# Tuning an antibody Fv against a PqqD family protein

The target is an HPr-rel-A system PqqD family protein from Ornithinimicrobium, possibly a single domain of it.

Target sequence: MSGAGDAKEQTSTWQRDPAWGVADRPEEGDHGGRVYVAPLDTGIIHVLAGPAAVVCRGALAGHDVDAIREVAARELDVERDDVDPAAVRELLDELVSMGLLRRG

Starting antibody Fv: VH: EVQLLESGGGLVQPGGSLRLSCAASGFLFDLHSMSWVRQAPGKGLEWVSTISASGRKTYDAESVKGRFTISRDNSKNTLYLQMNSLRAEDTAVYYCAKKDSEERDGRLTYKLDPWGQGTLVTVSS VL: QSALTQPRSVSGSPGQSVTISCTGTRSNIGGDYSISWYQQHPGKAPKVIIYDVSKRASGVPDRFSGSKSGNTASLTISGLQAEDEADYYCSASNEKYVLFGGGTKVTVL

Structure prediction before any mutation:
């Protein structure tokens, strides 16, 4: 089995788990819009807003971290360096842990 | 402009409690890890605690584990440090700091940038 | 007791170079921890000057340079100036932890 570092480098994209529904509302709220996600079995809705919505949207579109940061910087009207890569990876790991995302 | 402003310091007796706050502005607070670092008078820097951007992961220095709790409220752009069971050796200026990362060649690197001005905690009988 | 070892002080005359060593272990300085240096003038908050071993923070003059070899990181200040008189801390960090050296006072004679 490859080491953990190799797995992270090889697993650079994400996909939605089909057990979850997603409703993207990029026009809602402030910059970044909202993304509504729910497990289909419980229907309990989770709301992602602002930076979290933009990161989630990018992951669902199949982007890697570099592409997510570029899109987020544009959508949030900030510099790319303001979109912290460790925070992006942490948020994506949490979305995987939650069950919404699978590692690609 | 990025600003970090600590508050909540003061004089407290041993065994007492204080809660420090750090008001953040000028950056995407919910997309950065944050740390507390302290400096006893005339001494060097000592890391206290780190909290992830989401607030779900926390890491504490051994010297404060079980007594101090780092937390954050991303809706208020505020970082906190709850300090319980204070001891004389906890006397220090407490700084909050933004933990920045960069990704190079597939690995993450870190720095603390910027730091707040600090708030003084004095633990004395 | 500091996790990383620095000399207590170094000194130099204006225009000279000084080098501050920072010795850790194979698991931090010698491993994959991120290495940075912080400058602190009296009564002020620390400020990052070097990160990722050798990269200068924004606005930091190129007379500041960093390197590492084995378990030892080094900060060199060339062309020493009066405003460089300050305390300097090395640091090694990862996602979880931040280690600091004990600090080095740089005196400009």
């Amino acid at each position: 089995m490859s080491g953990a570092g190799d797995a992270k480098e090889q697993t650079s994209t994400w996909q939605r788990d089909p057990a979850w529904g997603v409703a993207d509302r990029p026009e809602e709220g402030d910059h970044g819009g909202r993304v509504y996600v729910a497990p289909l079995d419980t229907g309990i809705i989770h709301v992602l807003a602002g930076p979290a919505a933009v990161v989630c949207r990018g992951a669902l579109a199949g982007h890697d971290v570099d592409a997510i940061r570029e899109v987020a910087a544009r959508e949030l009207d900030v510099e790319r360096d303001d979109v912290d890569p460790a925070a992006v990876r942490e948020l994506l790991d949490e979305l995987v842990s939650m069950g919404l995302l699978r590692r690609g | 402009e990025v600003q970090l402003l600590e508050s909540g310091g003061g004089l407290v007796q041993p065994g007492g409690s204080l809660r420090l706050s750090c008001a953040a502005s000028g950056f995407l607070f919910d997309l950065h890890s944050m740390s507390w670092v302290r400096q006893a008078p005339g001494k060097g820097l000592e890391w206290v605690s780190t909290i992830s951007a989401s607030g779900r992961k926390t890491y504490d220095a051994e010297s404060v584990k079980g007594r101090f709790t780092i937390s954050r409220d991303n809706s208020k752009n505020t970082l906190y440090l709850q300090m319980n069971s204070l001891r004389a050796e906890d006397t220090a200026v407490y700084y909050c700091a933004k933990k920045d990362s960069e990704e190079r060649d597939g690995r993450l690197t870190y720095k603390l940038d910027p730091w707040g001005q600090g708030t003084l905690v004095t633990v004395s009988s | 007791q500091s996790a990383l070892t620095q000399p207590r002080s170094v000194s130099g005359s204006p225009g000279q170079s000084v080098t501050i060593s920072c010795t850790g272990t194979r698991s931090n300085i010698g491993g994959d921890y991120s290495i940075s240096w912080y400058q602190q003038h009296p009564g002020k908050a620390p400020k990052v000057i070097i990160y990722d071993v050798s990269k200068r923070a924004s606005g930091v003059p190129d007379r500041f340079s960093g390197s590492k070899s084995g378990n030892t990181a080094s900060l060199t200040i060339s062309g020493l100036q009066a405003e460089d008189e300050a305390d300097y801390y090395c640091s090694a960090s990862n996602e979880k932890y931040v280690l600091f050296g004990g600090g080095t006072k740089v005196t400009v004679l």

Heavy-chain residues take the prefix H:, light-chain residues would take L:, and target residues have none. Numbering runs sequentially along each chain and follows no antibody scheme. All structures and outcomes here are computed, and none is measured.

The site centers on a largely helical stretch from D84 to E94, with P51 and V78 alongside. The heavy chain's CDR-H1 lies against P51, V78, D84 and A87, CDR-H2 faces E90 and E94, and CDR-H3 runs past D84, P85, A86 and R89. Each design is made from the best so far, the incumbent, and compared with it.

## 1. H:Y110->K

H:Y110, in CDR-H3, only grazes A86. With lysine in its place the design ranks far worse, and no reliable pose emerges. So faint a contact doesn't explain the loss, though the aromatic ring may help support the loop.

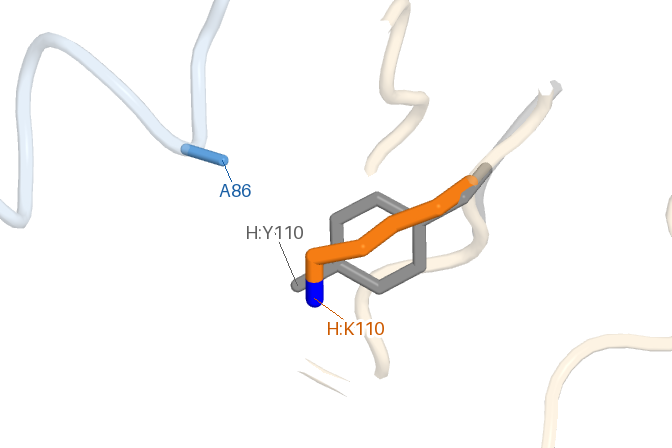
H:Y110->K beside A86, with the old side chain in gray, the new one in orange and the target in blue. Throughout, dashed lines are the polar contacts of just the one model drawn; the text goes by what most predictions agree on, which may be fewer bonds.

## 2. H:D100->E

H:D100, also in CDR-H3, sits close to D84, one negative charge next to another. Lengthening it to glutamate leaves predicted binding about the same. The new side chain just brushes D84, and H:L31 picks up V83. An acid still faces an acidic patch, which may be why little changes. The starting design stays.

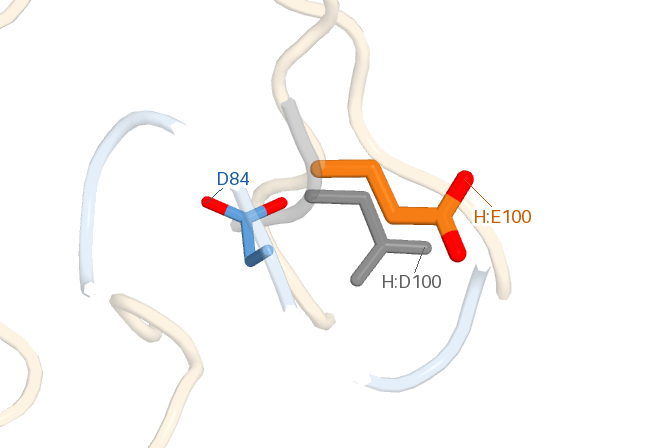
H:D100->E with the target's D84.

## 3. H:S54->F/H:L108->S

In CDR-H2, H:S54 hydrogen-bonds to E90 and E94, while H:L108 in CDR-H3 rests against P85 and A86. The double swap scores far below the incumbent and has no dependable pose. Phenylalanine lacks a hydroxyl to offer the glutamates, and serine gives up most of leucine's nonpolar surface. Either could be responsible.

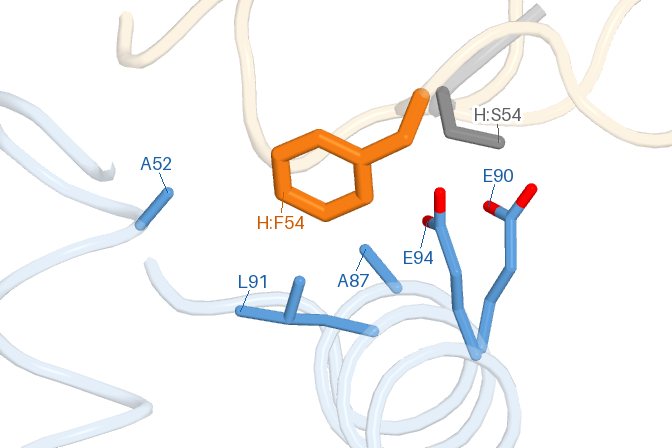
H:S54->F among A52, A87, E90, L91 and E94.

## 4. H:D100->K

This swap reverses the charge of the aspartate next to D84. It is predicted to boost binding greatly, and the design becomes the incumbent.

H:K100 forms a salt bridge with D81. CDR-H1 also engages D82, through packing by H:L28 and H:H32 and a backbone hydrogen bond from H:L28, although H:A53 loses its packing with A87. Since glutamate made little difference, the likely gain comes from turning repulsion into attraction.

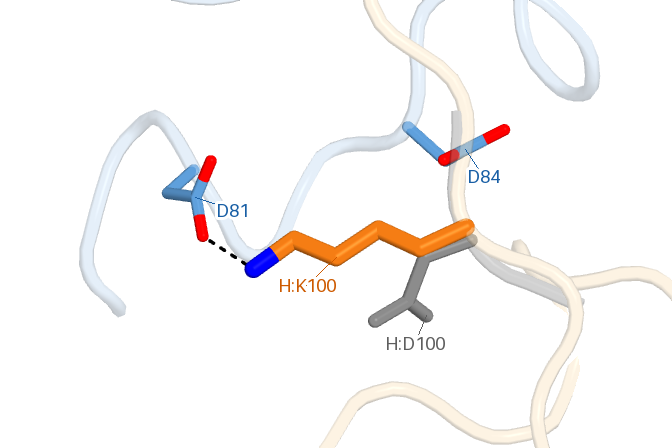
H:D100->K with D81 and D84.

## 5. H:H32->Y/H:A53->Q

H:H32 lies against D82 and D84, and H:A53 makes a backbone hydrogen bond to E90. The pair of swaps ranks far worse, with no trustworthy placement on the target. Both side chains grow where the loops run close to the surface, so crowding is plausible, but their effects can't be separated.

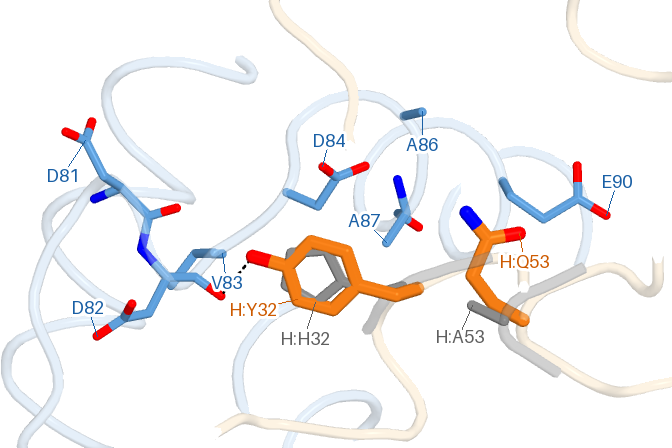
H:H32->Y/H:A53->Q near D82, D84, A87 and E90.

## 6. H:K100->Y

Tyrosine replaces the lysine that pairs with D81. Predicted binding drops sharply, and the complex has no convincing pose. Tyrosine cannot make the salt bridge, but charge may not be the whole story, since both acids allowed a pose here. The rigid ring probably fits poorly too.

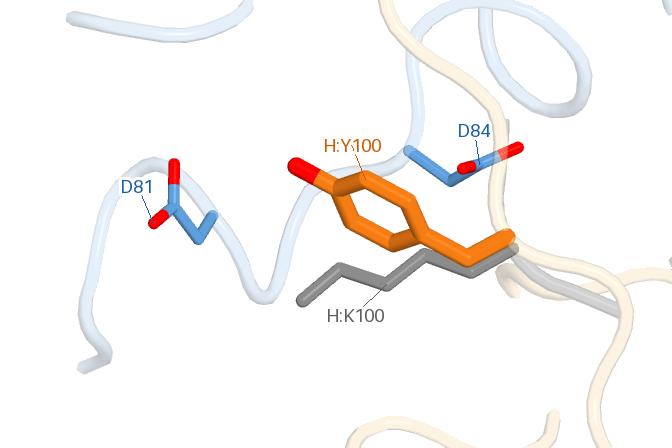
H:K100->Y beside D81 and D84.

## 7. H:E103->D/H:L108->S

H:E103 in CDR-H3 bridges to R89 and touches P85, while sitting near the like-charged D66. H:L108 covers P85 and A86. With both shortened, the design is predicted to bind more weakly.

H:D103 keeps the glutamate's contacts, but H:S108 only skims R89, and the bridge from H:K100 to D81 disappears. Lost leucine packing is the more obvious suspect, though the serine is never tested alone.

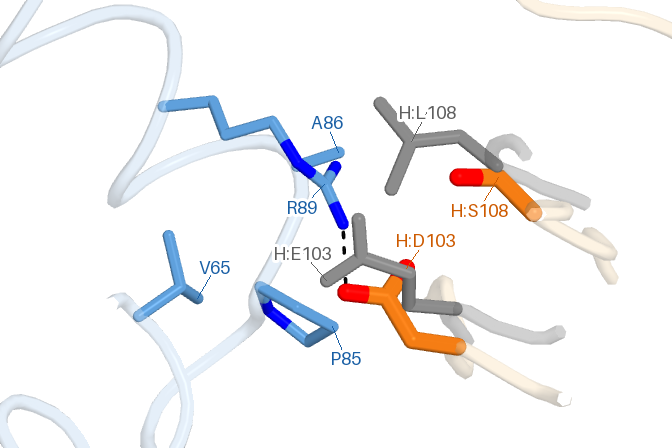
H:E103->D/H:L108->S with V65, P85, A86 and R89.

## 8. H:D105->S

H:D105 belongs to CDR-H3 but has no lasting contact with the target. The serine version scores level with the incumbent, which stays. Serine makes no steady contact either, suggesting that removing an acid does little when it is away from the target's surface.

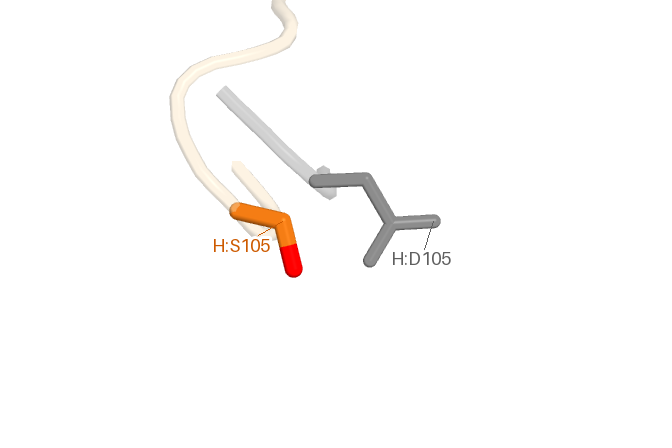
H:D105->S, with no target residue near enough to draw.

## 9. H:D30->E/H:E103->L

H:D30 in CDR-H1 leans on P51, and H:E103 touches P85 and pairs with R89 near D66. This design ranks better, and both swaps carry forward.

H:E30 still meets P51. H:L103 gives up the salt bridge, sheds the repulsion from D66 and settles against V65 and P85, while H:A53 regains A87. The new nonpolar contact could help, as could the longer reach of H:E30, and this design alone cannot say which does.

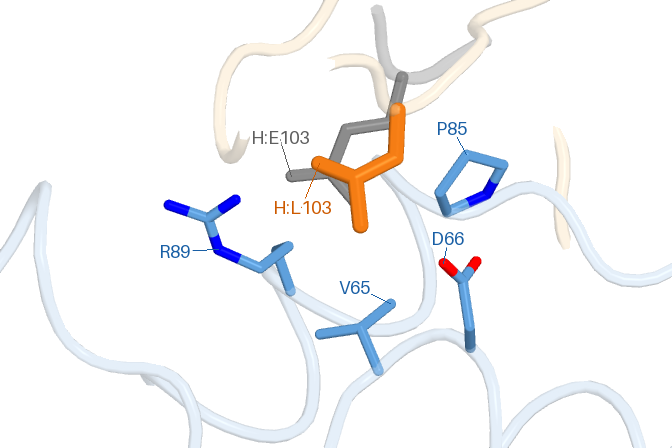
H:E103->L among V65, D66, P85 and R89.

## 10. H:G106->P

H:G106, in CDR-H3, makes only glancing contact with E9 and R89. Proline here is predicted to diminish binding severely. Its own contacts are just as faint, but the pose shifts and H:K100 loses its bridge to D81. Proline restricts the backbone and has no amide hydrogen, so it probably disturbs a loop shape that glycine permits.

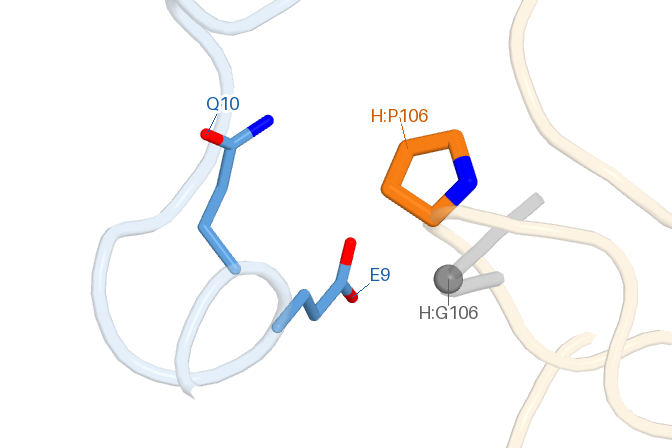
H:G106->P near E9 and Q10.

## 11. H:E30->R/H:S101->A

H:E30 touches P51. H:S101 in CDR-H3 hydrogen-bonds to D84 through both side chain and backbone, and also to the backbone of A86. Together the swaps score far below the incumbent, leaving no credible pose. Alanine removes a well-connected hydroxyl, an appealing explanation, but the charge reversal at H:E30 may contribute as well.

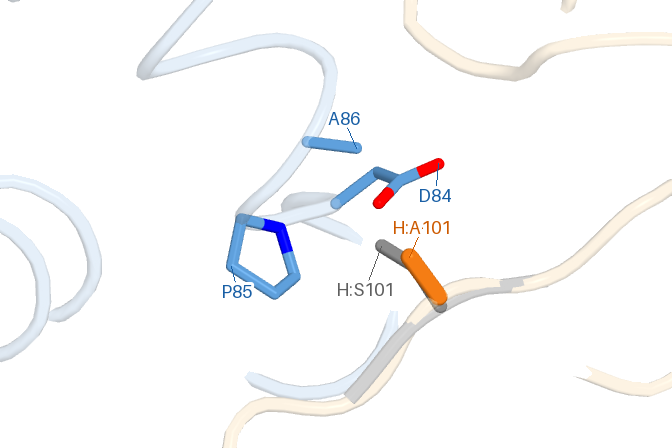
H:S101->A with D84, P85 and A86.

## 12. H:L108->W

The leucine lying over P85 and A86 becomes tryptophan, and the design ranks worse. Yet the ring keeps those contacts, reaches D6 and R89, and both packs and hydrogen-bonds with E9. Elsewhere H:R56 packs against E94, and H:E102 gains a salt bridge to R69 while coming close to D81.

That like-charge approach may cost something, but the contacts don't clearly account for the result. Touching more of the target is no guarantee of a better prediction.

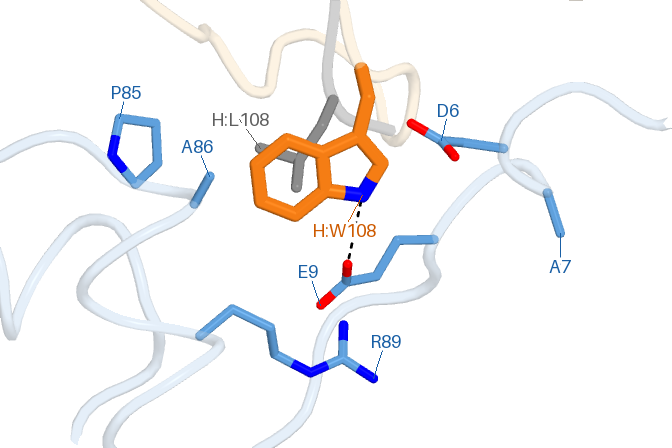
H:L108->W with D6, E9, P85, A86 and R89.

## 13. H:L31->I/H:S52->M

H:L31 in CDR-H1 nestles among P51, V83 and A87, and H:S52 in CDR-H2 hydrogen-bonds to E90. The modelled complex binds more weakly with these swaps.

Isoleucine, branched nearer the backbone, keeps V83 and A87 but misses P51. Methionine touches E90 without the hydrogen bond, and the bridge between H:K100 and D81 is gone. Any of these losses could matter.

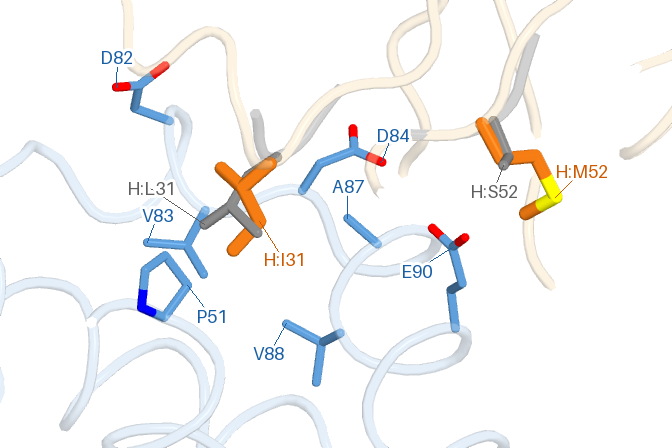
H:L31->I/H:S52->M near P51, V83, A87 and E90.

## 14. H:K100->R/H:L103->F

H:K100 holds D81 by a salt bridge and a hydrogen bond to its backbone, and H:L103 sits against V65 and P85. Though each swap keeps the residue's general character, the design ranks far worse.

Arginine only brushes D81 and D84, and phenylalanine retains P85 but loses V65. Positive charge alone may not suffice at H:K100, although the phenylalanine could also be unsettling the loop.

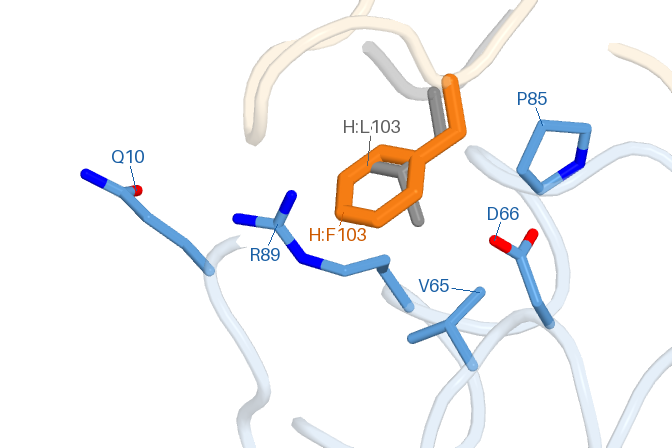
H:L103->F among V65, D66, P85 and R89.

## 15. H:L103->E

The leucine against V65 and P85 returns to its original glutamate. Predicted binding is essentially unchanged, and the incumbent keeps its leucine.

H:E103 touches P85 and restores both the bridge to R89 and the approach to D66. The two sets of contacts seem about equal in value. This points to H:D30->E as the likelier source of the gain in design 9, though its unchanged contact with P51 doesn't show why.

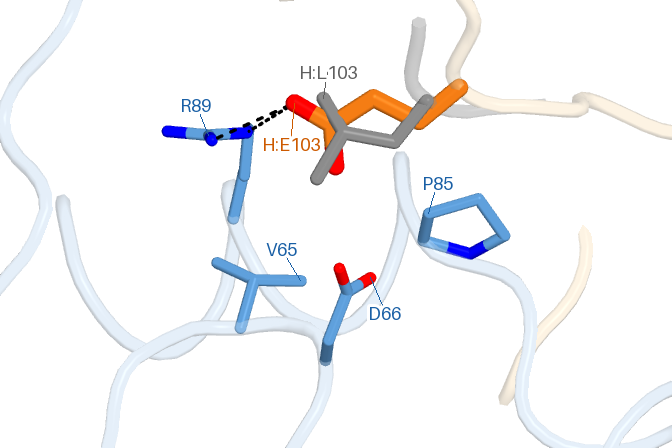
H:L103->E with V65, D66, P85 and R89.

## 16. H:S54->T

In the incumbent, H:S54 hydrogen-bonds to E90 through its side chain and backbone. The threonine version is predicted to bind more tightly and takes over.

H:T54 keeps those bonds, adds one to E94 and packs against E90. Unlike the phenylalanine in design 3, it preserves the hydroxyl, and its extra methyl group may help hold that hydroxyl toward the glutamates.

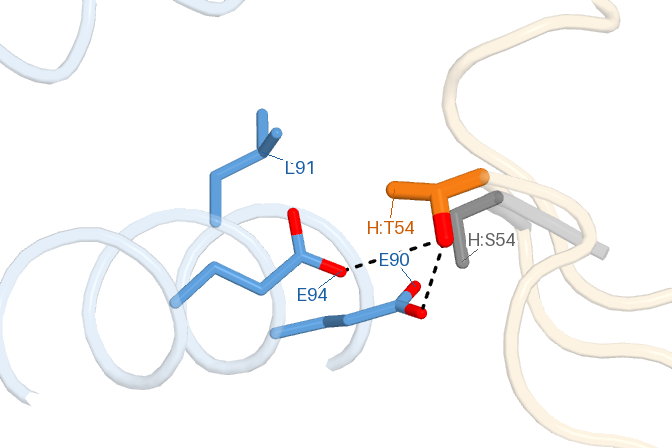
H:S54->T beside E90, L91 and E94.

## What the predictions favor

The best design overall is design 16, which carries H:D30->E/H:S54->T/H:D100->K/H:E103->L. It ranks far better than the start, and its interface is predicted with confidence.

Final sequence: VH: EVQLLESGGGLVQPGGSLRLSCAASGFLFELHSMSWVRQAPGKGLEWVSTISATGRKTYDAESVKGRFTISRDNSKNTLYLQMNSLRAEDTAVYYCAKKKSELRDGRLTYKLDPWGQGTLVTVSS VL: QSALTQPRSVSGSPGQSVTISCTGTRSNIGGDYSISWYQQHPGKAPKVIIYDVSKRASGVPDRFSGSKSGNTASLTISGLQAEDEADYYCSASNEKYVLFGGGTKVTVL

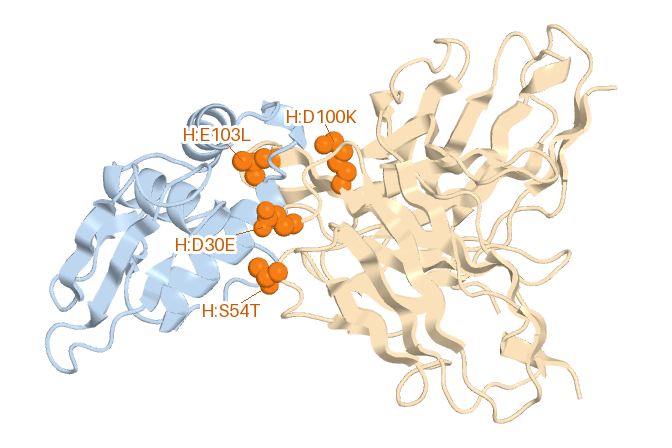
The whole final complex, with the target in pale blue, the binder in pale orange and the changed side chains as orange spheres.

Above all, the predictions favor complementing the target's acids. The clearest case is lysine at H:100, reaching D81. Around E90 and E94, the preferred arrangement is small hydroxyl side chains at H:S52 and H:T54, backed by a salt bridge from H:R56 to E94. H:S101 plays a similar role at D84. At the edge, H:R107 pairs with E9, though neither arginine is tested by a swap.

The nonpolar patches appear to suit moderately sized side chains, with H:L31 on P51, V83 and A87, and H:L108 on P85 and A86. Glutamate is the tentative preference at H:30. H:103 accepts leucine or glutamate, and H:105 aspartate or serine.

The predictions argue against an acid or tyrosine at H:100, tryptophan at H:108, proline in place of H:G106 and lysine in place of H:Y110. The last two show that residues with little target contact can still matter. Paired swaps add a softer warning against removing the interface hydroxyls, enlarging H:H32 and H:A53, or treating arginine as a stand-in for H:K100. Several lower-ranked designs lose the D81 salt bridge after swaps elsewhere, so it is worth checking after any change.